User: How can a nanobody grip a largely helical surface that mixes greasy side chains with polar and positively charged ones? The target is a RelE/ParE family toxin from a Parabacteroides type II toxin-antitoxin system.

Target sequence: MAKIIEWTPTAQHNIEQITFFYQPLSSLYTAKLIRLLKASIDLLETNPQLGFVEPLLESCQVCFRSLVVGYYKIVYWIDRDIIYIAHIFDCRQSPDKLKEIAN

Starting nanobody: EVQLVESGGGTVQPGGSLRLSCEVSGTTFGILSLGWDRQAPGKQRELVATISTKGSTDYADSVKGRFAISRDKDKNTVYLEMNNLKPEDTAVYYCDVLRFTLPNVEFFESWGQGTQVTVSS

Backbone model:
Amino acid sequence: MAKIIEWTPTAQHNIEQITFFYQPLSSLYTAKLIRLLKASIDLLETNPQLGFVEPLLESCQVCFRSLVVGYYKIVYWIDRDIIYIAHIFDCRQSPDKLKEIAN
Amino acid sequence: EVQLVESGGGTVQPGGSLRLSCEVSGTTFGILSLGWDRQAPGKQRELVATISTKGSTDYADSVKGRFAISRDKDKNTVYLEMNNLKPEDTAVYYCDVLRFTLPNVEFFESWGQGTQVTVSS
Repeated sequence: MAKIIEWTPTAQHNIEQITFFYQPLSSLYTAKLIRLLKASIDLLETNPQLGFVEPLLESCQVCFRSLVVGYYKIVYWIDRDIIYIAHIFDCRQSPDKLKEIAN
Repeated sequence: EVQLVESGGGTVQPGGSLRLSCEVSGTTFGILSLGWDRQAPGKQRELVATISTKGSTDYADSVKGRFAISRDKDKNTVYLEMNNLKPEDTAVYYCDVLRFTLPNVEFFESWGQGTQVTVSS
């Protein structure tokens, strides 16, 4: 049975900033990126364990998973019927910034 | 909901020109881009041209310099001017709308039924 996708406020902000940055530079790149992100999230609905367990967040009580999409990670966790999208993380940033998700 | 109706396809000789039209109706909320995709038999769909809501255009390398996308906001119509057509341009061409809405992030991609373009000698 397909899972329900919910986006945290942080993840909403991430995708908003990504589109704001890239749309004026290349609308073609932005469209391709959004299509790829949508396709990846659609796969998670029926394959919730497709992402790897995120080693940088192993100390958290929540089991975070990451799915790589281009230069980004979709960082998420699963709670029963819901997949929570926690972060759309730019992998070109320091890994220390990802650890900040853990509180 | 967005509804898209393509027209203007046909058969031309190499070096010829065609103008595709796409009538866009329904909601325009959250539009990131309007564009044209194409799909040749046995190949993956390719996004070849985009136009943003502010009128900025972008093109795939395979068509840059030969294709021009434009928009008439008054008629809610998107055009693709295709010049110097090559046999490789033979495909079904689809008008495409990509929308992204907040809150509760939702991605919507809509296509029309497509219009055939055939370039043959």

Expert: It has to cover the hydrophobic patches while giving buried polar groups partners. In the starting model, the binder's CDR3 loop lies across target Trp7, Ile15 and Ile34. Binder Asp37, Asp96 and Glu109 pair with target Arg35, and CDR2 hydrogen-bonds to target Ser26, Ser27 and Leu28. Numbering is sequential along each chain and follows no antibody scheme. All structures and outcomes here are computed, not measured.

User: Each variant is built on the best design so far, the incumbent. Binder Thr28 in CDR1 has no steady target contact. Briefly, what does p.Thr28Ile do to binding?

Expert: Essentially nothing is predicted to change, so the incumbent stays. Ile28 also lacks a steady contact, which probably explains the tie, although binder Leu32 now rests on target Thr30.

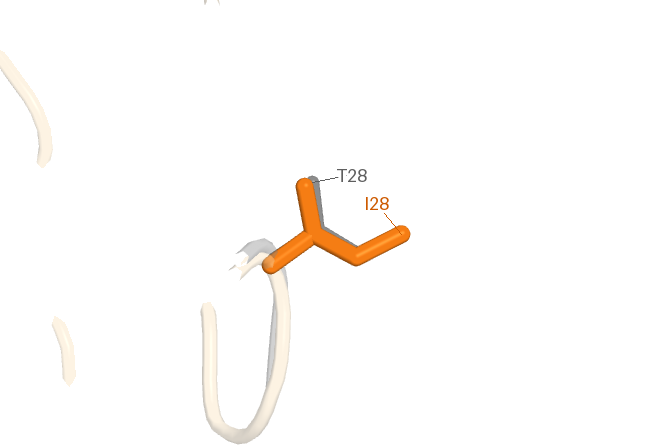
The p.Thr28Ile site, with the old side chain gray and the new one orange; target residues, blue in close-ups, are too distant to appear. Throughout, dashed lines are the polar contacts of just the one model drawn; the text counts only contacts that most of the models share.

User: Binder Pro103 in CDR3 grazes target Gln12. Would p.Pro103Ala be worth keeping?

Expert: No, predicted binding declines, and the nanobody cannot be placed reliably. Proline restricts the backbone, so it may matter more for loop shape than for its slight contact.

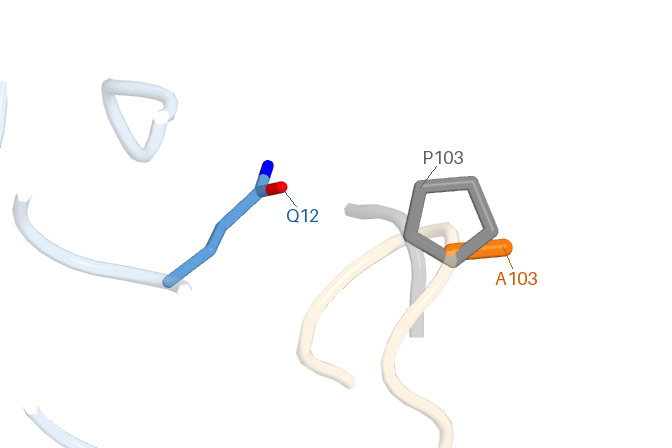
The change p.Pro103Ala beside target Gln12.

User: Binder Ser33 brushes target Gln23 and Ala31, binder Asn104 brushes target Gln12, and binder Thr101 has no steady partner. How does p.Ser33Asp + p.Thr101Val + p.Asn104Gly alter recognition?

Expert: Predicted recognition worsens greatly, with no dependable pose. Aspartate might bring an unpaired charge to the interface, and glycine might loosen CDR3, but their effects cannot be separated.

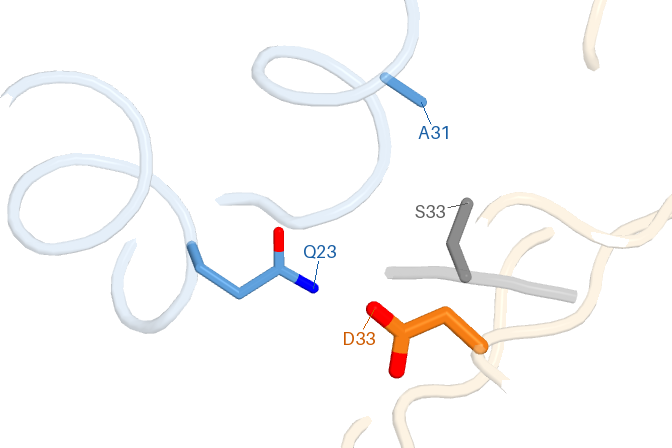
The change p.Ser33Asp with target Gln23 and Ala31.

User: In CDR3, Asp96 and Glu109 form salt bridges with target Arg35. Binder Leu98 sits on target Ala31 and Ile34, and binder Phe107 on target Trp7, Ile34 and Lys38. Does p.Asp96Gly + p.Leu98Phe + p.Phe107Trp + p.Glu109Asp compromise binding?

Expert: Yes, severely in the prediction, and the bound arrangement becomes uncertain. Removing one acid and shortening another may weaken the hold on Arg35, while the bulkier rings may crowd Ile34.

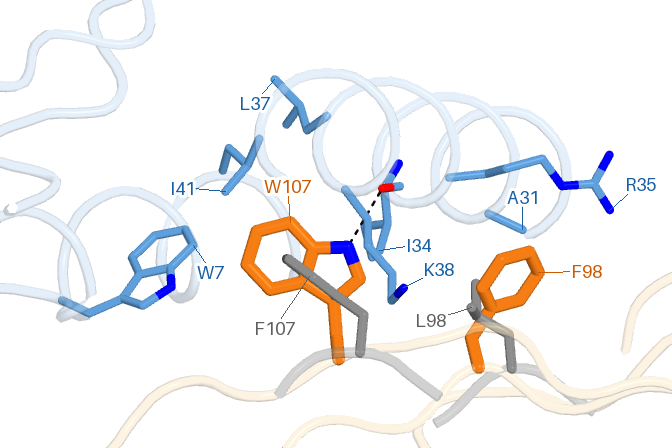
The changes p.Leu98Phe + p.Phe107Trp among target Trp7, Ala31, Ile34 and Lys38.

User: Binder Phe108 in CDR3 makes no lasting contact. Does p.Phe108Tyr compromise recognition?

Expert: No, modelled recognition is about the same, and the incumbent stays. Tyr108 finds no steady partner either, so its hydroxyl seems to add little.

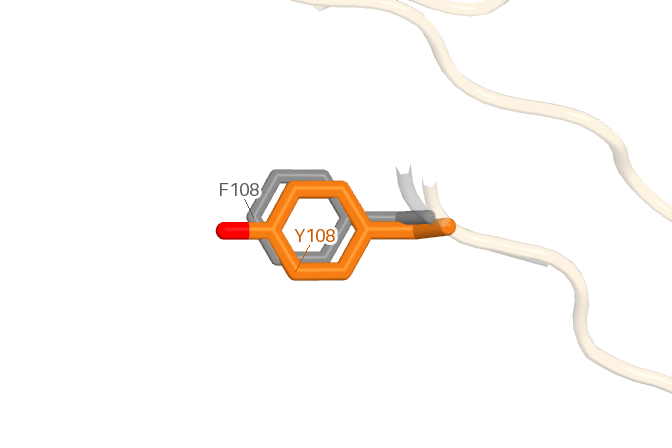
The change p.Phe108Tyr, with no target residue near enough to draw.

User: Binder Tyr59 skims target Leu28, and binder Phe100 lies against target Ile15 and Thr19. With Pro103 near target Gln12 and Glu109 bridging to target Arg35, does p.Tyr59Lys + p.Phe100Met + p.Pro103Asp + p.Glu109Tyr improve or worsen binding?

Expert: Neither; it is predicted to be neutral and is not kept. The pose differs, however. Met100 meets target Leu43, Tyr109 lies on target Lys32 and Arg35 and hydrogen-bonds to the Lys32 backbone, and Lys59 and Asp103 have no steady contacts. A tie in another pose says little about what the original one tolerates.

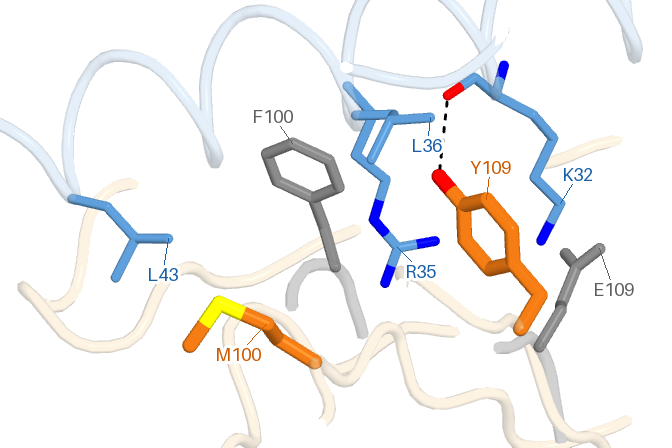
The changes p.Phe100Met + p.Glu109Tyr, overlaid near target Lys32, Arg35 and Leu43.

User: Binder Asp58 hydrogen-bonds to target Ser26 and the Leu28 backbone. Binder Leu98 and Phe107 share target Ile34, and binder Glu109 holds target Arg35. Briefly, p.Asp58Gln + p.Leu98Val + p.Phe107Met + p.Glu109Ile and binding?

Expert: Predicted binding is badly impaired, and no credible pose emerges. Disturbing hydrogen bonds, hydrophobic packing and a salt bridge together is probably too much, though no single change can be blamed.

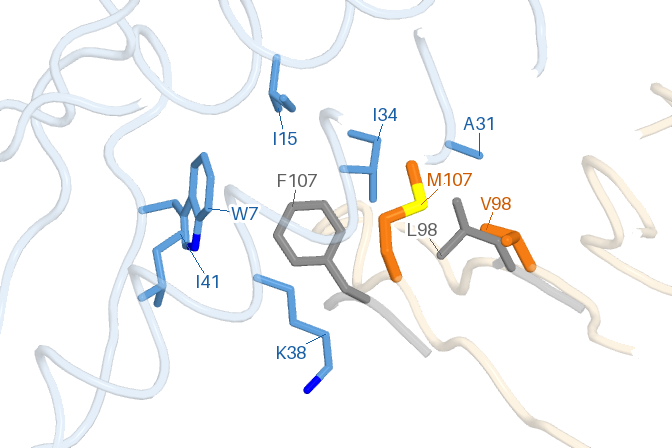
The changes p.Leu98Val + p.Phe107Met, laid onto the earlier pose near target Trp7, Ala31 and Ile34.

User: Binder Thr50 hydrogen-bonds to target Ser27 and the Leu28 backbone. In CDR3, Asp96 pairs with target Arg35, and Phe100 covers target Ile15 and Thr19. Would p.Thr50Ile + p.Asp96Glu + p.Phe100Tyr be worth adopting?

Expert: No, computed binding declines, and the placement is too uncertain to read contacts. Isoleucine lacks threonine's hydroxyl, a plausible cost at this polar spot, but the longer acid or the tyrosine could also contribute.

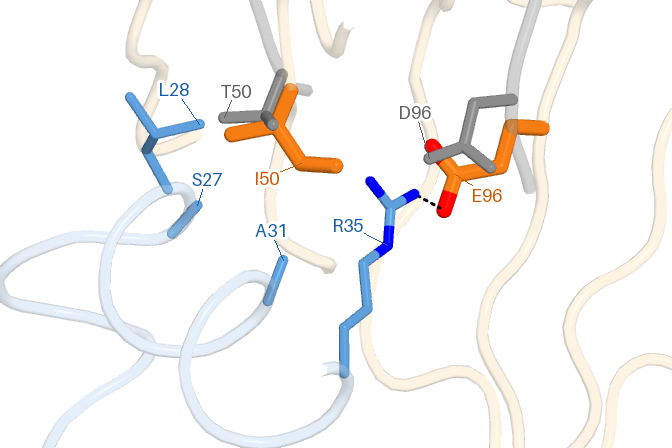
The changes p.Thr50Ile + p.Asp96Glu with target Ser27, Leu28 and Arg35.

User: Binder Thr57 and Tyr59 lightly touch target Ser27 and Leu28, respectively, while binder Leu98 and Phe107 cover the patch around target Ile34. How does p.Thr57Leu + p.Tyr59Glu + p.Leu98Val + p.Phe107Met alter recognition?

Expert: Recognition is predicted to worsen. The nanobody shifts, putting Val98 on target Arg35 and Met107 on target Leu36 and Ser40, with Leu57 and Glu59 unengaged. The altered hydrophobic pair may no longer anchor the original pose.

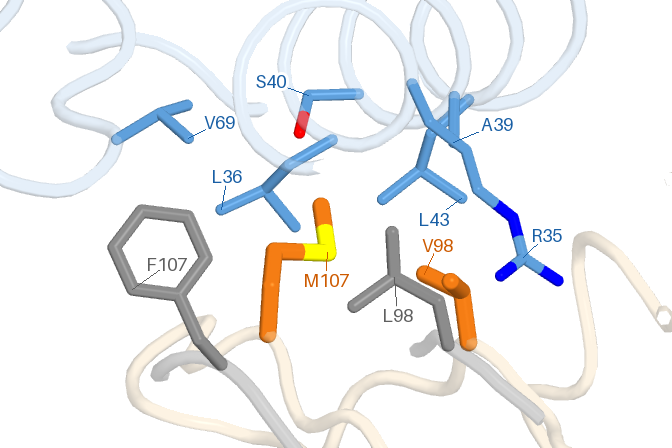
The changes p.Leu98Val + p.Phe107Met, overlaid near target Arg35, Leu36 and Ser40.

User: Binder Ser56 just reaches target Ser27, while binder Thr53, Glu106 and Phe108 have no steady contacts. Does p.Thr53Ser + p.Ser56Thr + p.Glu106Lys + p.Phe108Tyr compromise binding?

Expert: No, it is a predicted improvement, and all four changes enter the incumbent. Thr56 makes a backbone hydrogen bond to target Ser27, while the other three still lack steady contacts. That bond may help, but no variant isolates it.

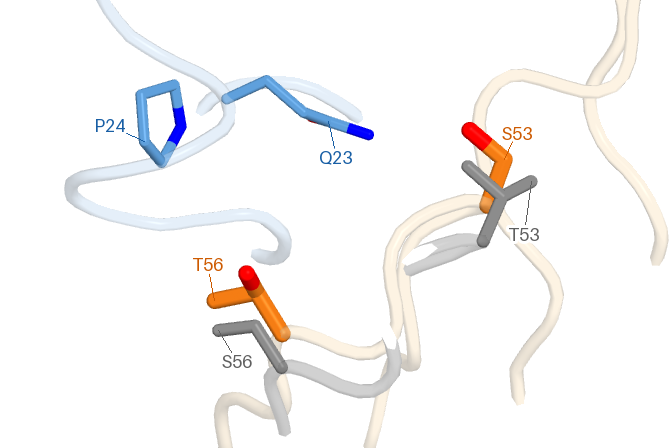
The changes p.Thr53Ser + p.Ser56Thr near target Gln23 and Pro24.

User: Binder Ser52 now rests on target Gln23, Thr57 grazes target Ser27, and Glu109 still pairs with target Arg35. Does p.Ser52Asn + p.Thr57Ala + p.Glu109Pro compromise recognition?

Expert: Yes, predicted recognition suffers heavily, leaving no trustworthy pose. Proline removes the acid and may distort the CDR3 backbone, although the CDR2 changes could share responsibility.

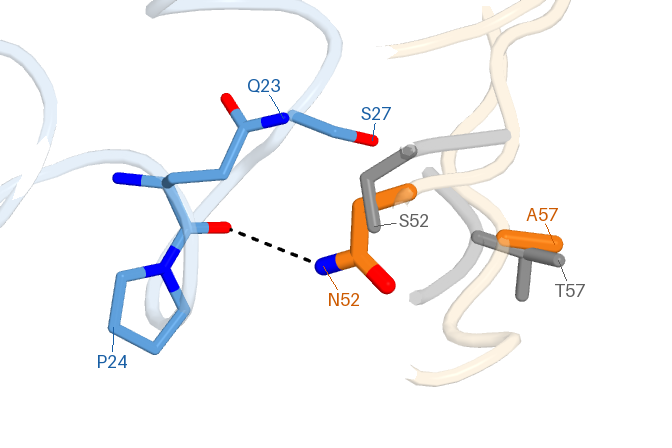
The changes p.Ser52Asn + p.Thr57Ala with target Gln23, Pro24 and Ser27.

User: Binder Pro103 still brushes target Gln12. On this incumbent, does p.Pro103Ala improve or worsen binding?

Expert: It worsens predicted binding again. Ala103 has no steady contact. Binder Leu102 gains a backbone hydrogen bond to target Gln12, but binder Leu32 loses its packing against target Ile34, suggesting a rearrangement that costs more than it returns.

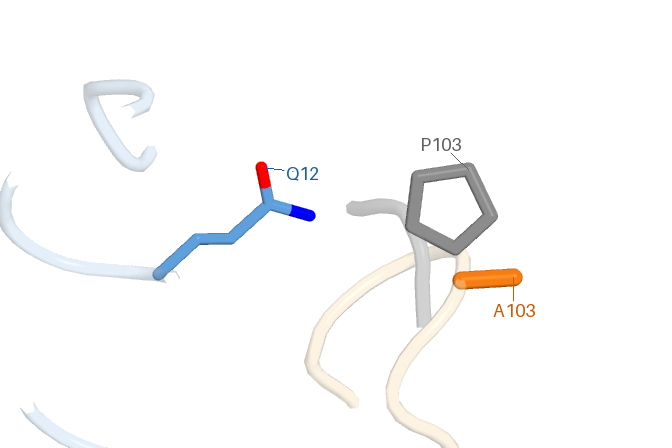
The p.Pro103Ala site and target Gln12.

User: Binder Phe100 lies on target Ile15 and Thr19. Briefly, what does p.Phe100Val do to binding?

Expert: It improves predicted binding and joins the incumbent. Val100 only skims target Ile15 and Ile34, while binder Leu32 gains packing on target Thr19. Removing the ring may give that neighbouring loop room to settle.

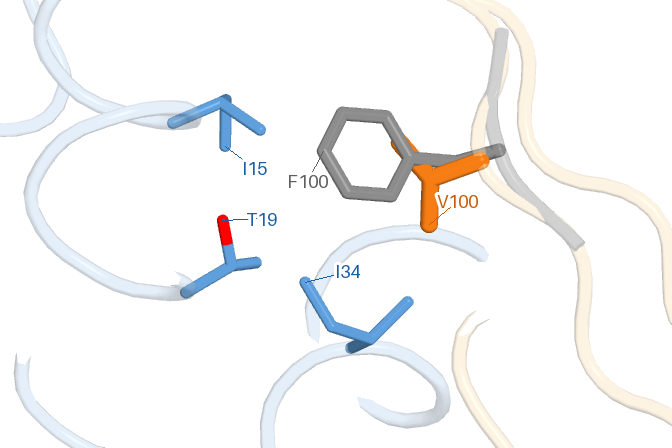
The change p.Phe100Val among target Ile15, Thr19 and Ile34.

User: Binder Phe107 nestles against target Trp7, Ile34 and Lys38. Would p.Phe107Trp be worth keeping?

Expert: No, predicted binding falls steeply. Trp107 keeps those partners and adds target Ile15, so the contacts do not explain the loss. The larger ring may fit only with strain.

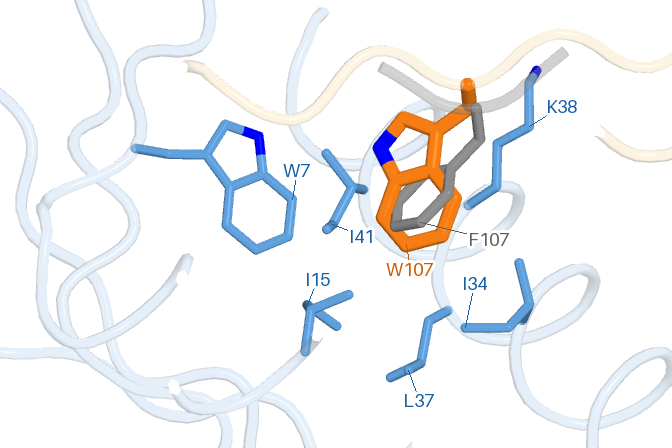
The change p.Phe107Trp among target Trp7, Ile15, Ile34 and Lys38.

User: Binder Thr56 now only brushes target Gln23, Pro24 and Ser27. In CDR3, Val100 skims target Ile15 and Ile34, and Phe107 sits on target Trp7, Ile34 and Lys38. How does p.Thr56Ser + p.Val100Phe + p.Phe107Ala alter recognition?

Expert: Modelled recognition becomes far worse. In a different pose, Ser56 has no steady partner, Phe100 meets target Leu43, and Ala107 scarcely reaches target Leu36. Losing the ring at 107 plausibly removes an anchor, but the variant also undoes the favorable valine.

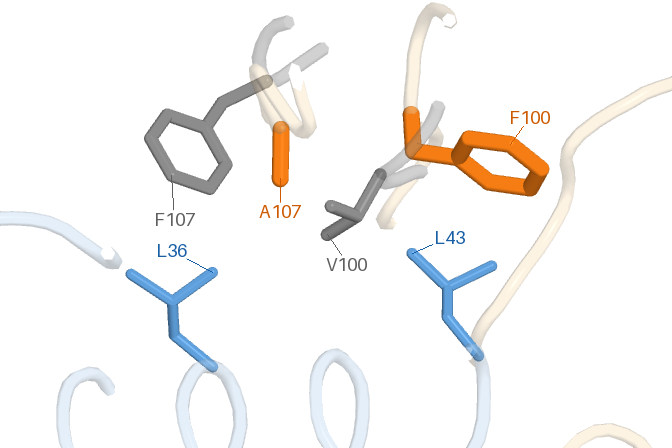
The changes p.Val100Phe + p.Phe107Ala, overlaid near target Leu36 and Leu43.

User: Binder Thr28 has no lasting contact, and binder Pro103 and Asn104 both graze target Gln12. Does p.Thr28Ile + p.Pro103Ala + p.Asn104Pro compromise binding?

Expert: No, binding is predicted to improve, and this becomes the incumbent. None of the new residues steadily touches the target, but binder Leu102 gains a backbone hydrogen bond to target Gln12 and packing on target Ile15. On earlier incumbents, p.Thr28Ile alone is neutral and p.Pro103Ala alone is unfavorable. Pro104 may therefore restore loop rigidity in a more useful place, though it is not tested alone.

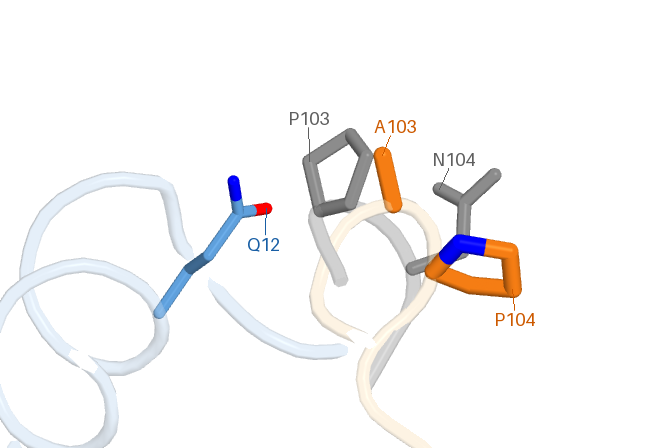
The changes p.Pro103Ala + p.Asn104Pro beside target Gln12.

User: Binder Ser52 contacts target Gln23. In CDR3, Val100 now rests on target Ile34, Val105 on target Trp7 and Gln12, and Glu109 bridges to target Arg35. Does p.Ser52Gln + p.Val100Ile + p.Val105Ile + p.Glu109Trp compromise recognition?

Expert: Yes, by a large predicted margin. Gln52 hydrogen-bonds to the target's Gln23 backbone and reaches target Ser27. Ile105 adds target Ile15, which Ile100 merely grazes, and Trp109 lies on target Arg35 without a salt bridge. Binder Thr50 loses its hydrogen bond to the target's Leu28 backbone, and binder Leu102 loses packing on target Gln12 and Ile15. The lost charge pair and added bulk may both outweigh the new contacts.

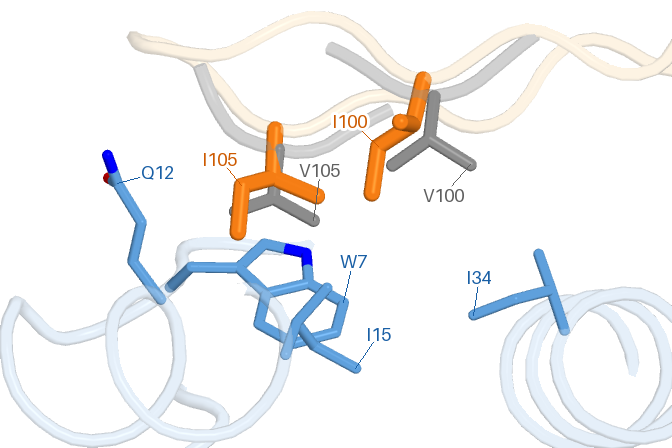
The changes p.Val100Ile + p.Val105Ile with target Trp7, Gln12, Ile15 and Ile34.

User: Which design is best overall?

Expert: The incumbent carrying p.Thr28Ile + p.Thr53Ser + p.Ser56Thr + p.Phe100Val + p.Pro103Ala + p.Asn104Pro + p.Glu106Lys + p.Phe108Tyr. It is predicted to bind far better than the start, with a confidently modelled interface.

Its sequence: EVQLVESGGGTVQPGGSLRLSCEVSGTIFGILSLGWDRQAPGKQRELVATISSKGTTDYADSVKGRFAISRDKDKNTVYLEMNNLKPEDTAVYYCDVLRVTLAPVKFYESWGQGTQVTVSS

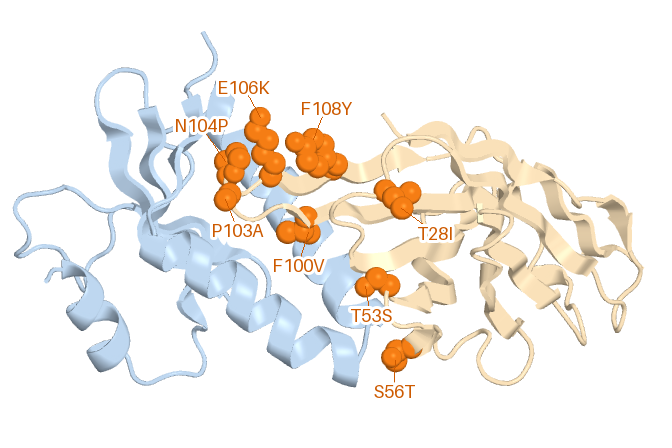
The whole final complex, with the target pale blue, the binder pale orange, and side chains that differ from the start as orange spheres.

User: What does this target want from a binder?

Expert: The predictions favor acids around target Arg35, supplied by binder Asp37, Asp96 and Glu109, with framework Leu47 and Trp111 packed against it. They also favor short polar side chains in CDR2: Thr50 and Asp58 hydrogen-bond along target Ser26 to Leu28. Nearby, binder Ser52 and Leu32 meet target Gln23. These preferences rest on modelled contacts and combined changes, so each residue's share is uncertain.

Across target Trp7, Ile15, Ala31 and Ile34, the predictions favor well-sized hydrophobic groups: binder Leu98, Val100, Leu102, Val105 and Phe107. Single changes support valine over phenylalanine at 100 and phenylalanine over tryptophan at 107. A proline at binder position 103 or 104 also appears useful, probably for shaping CDR3.

They argue against stripping acids from around Arg35, leaving that loop without a proline, or enlarging side chains simply to touch more of the target.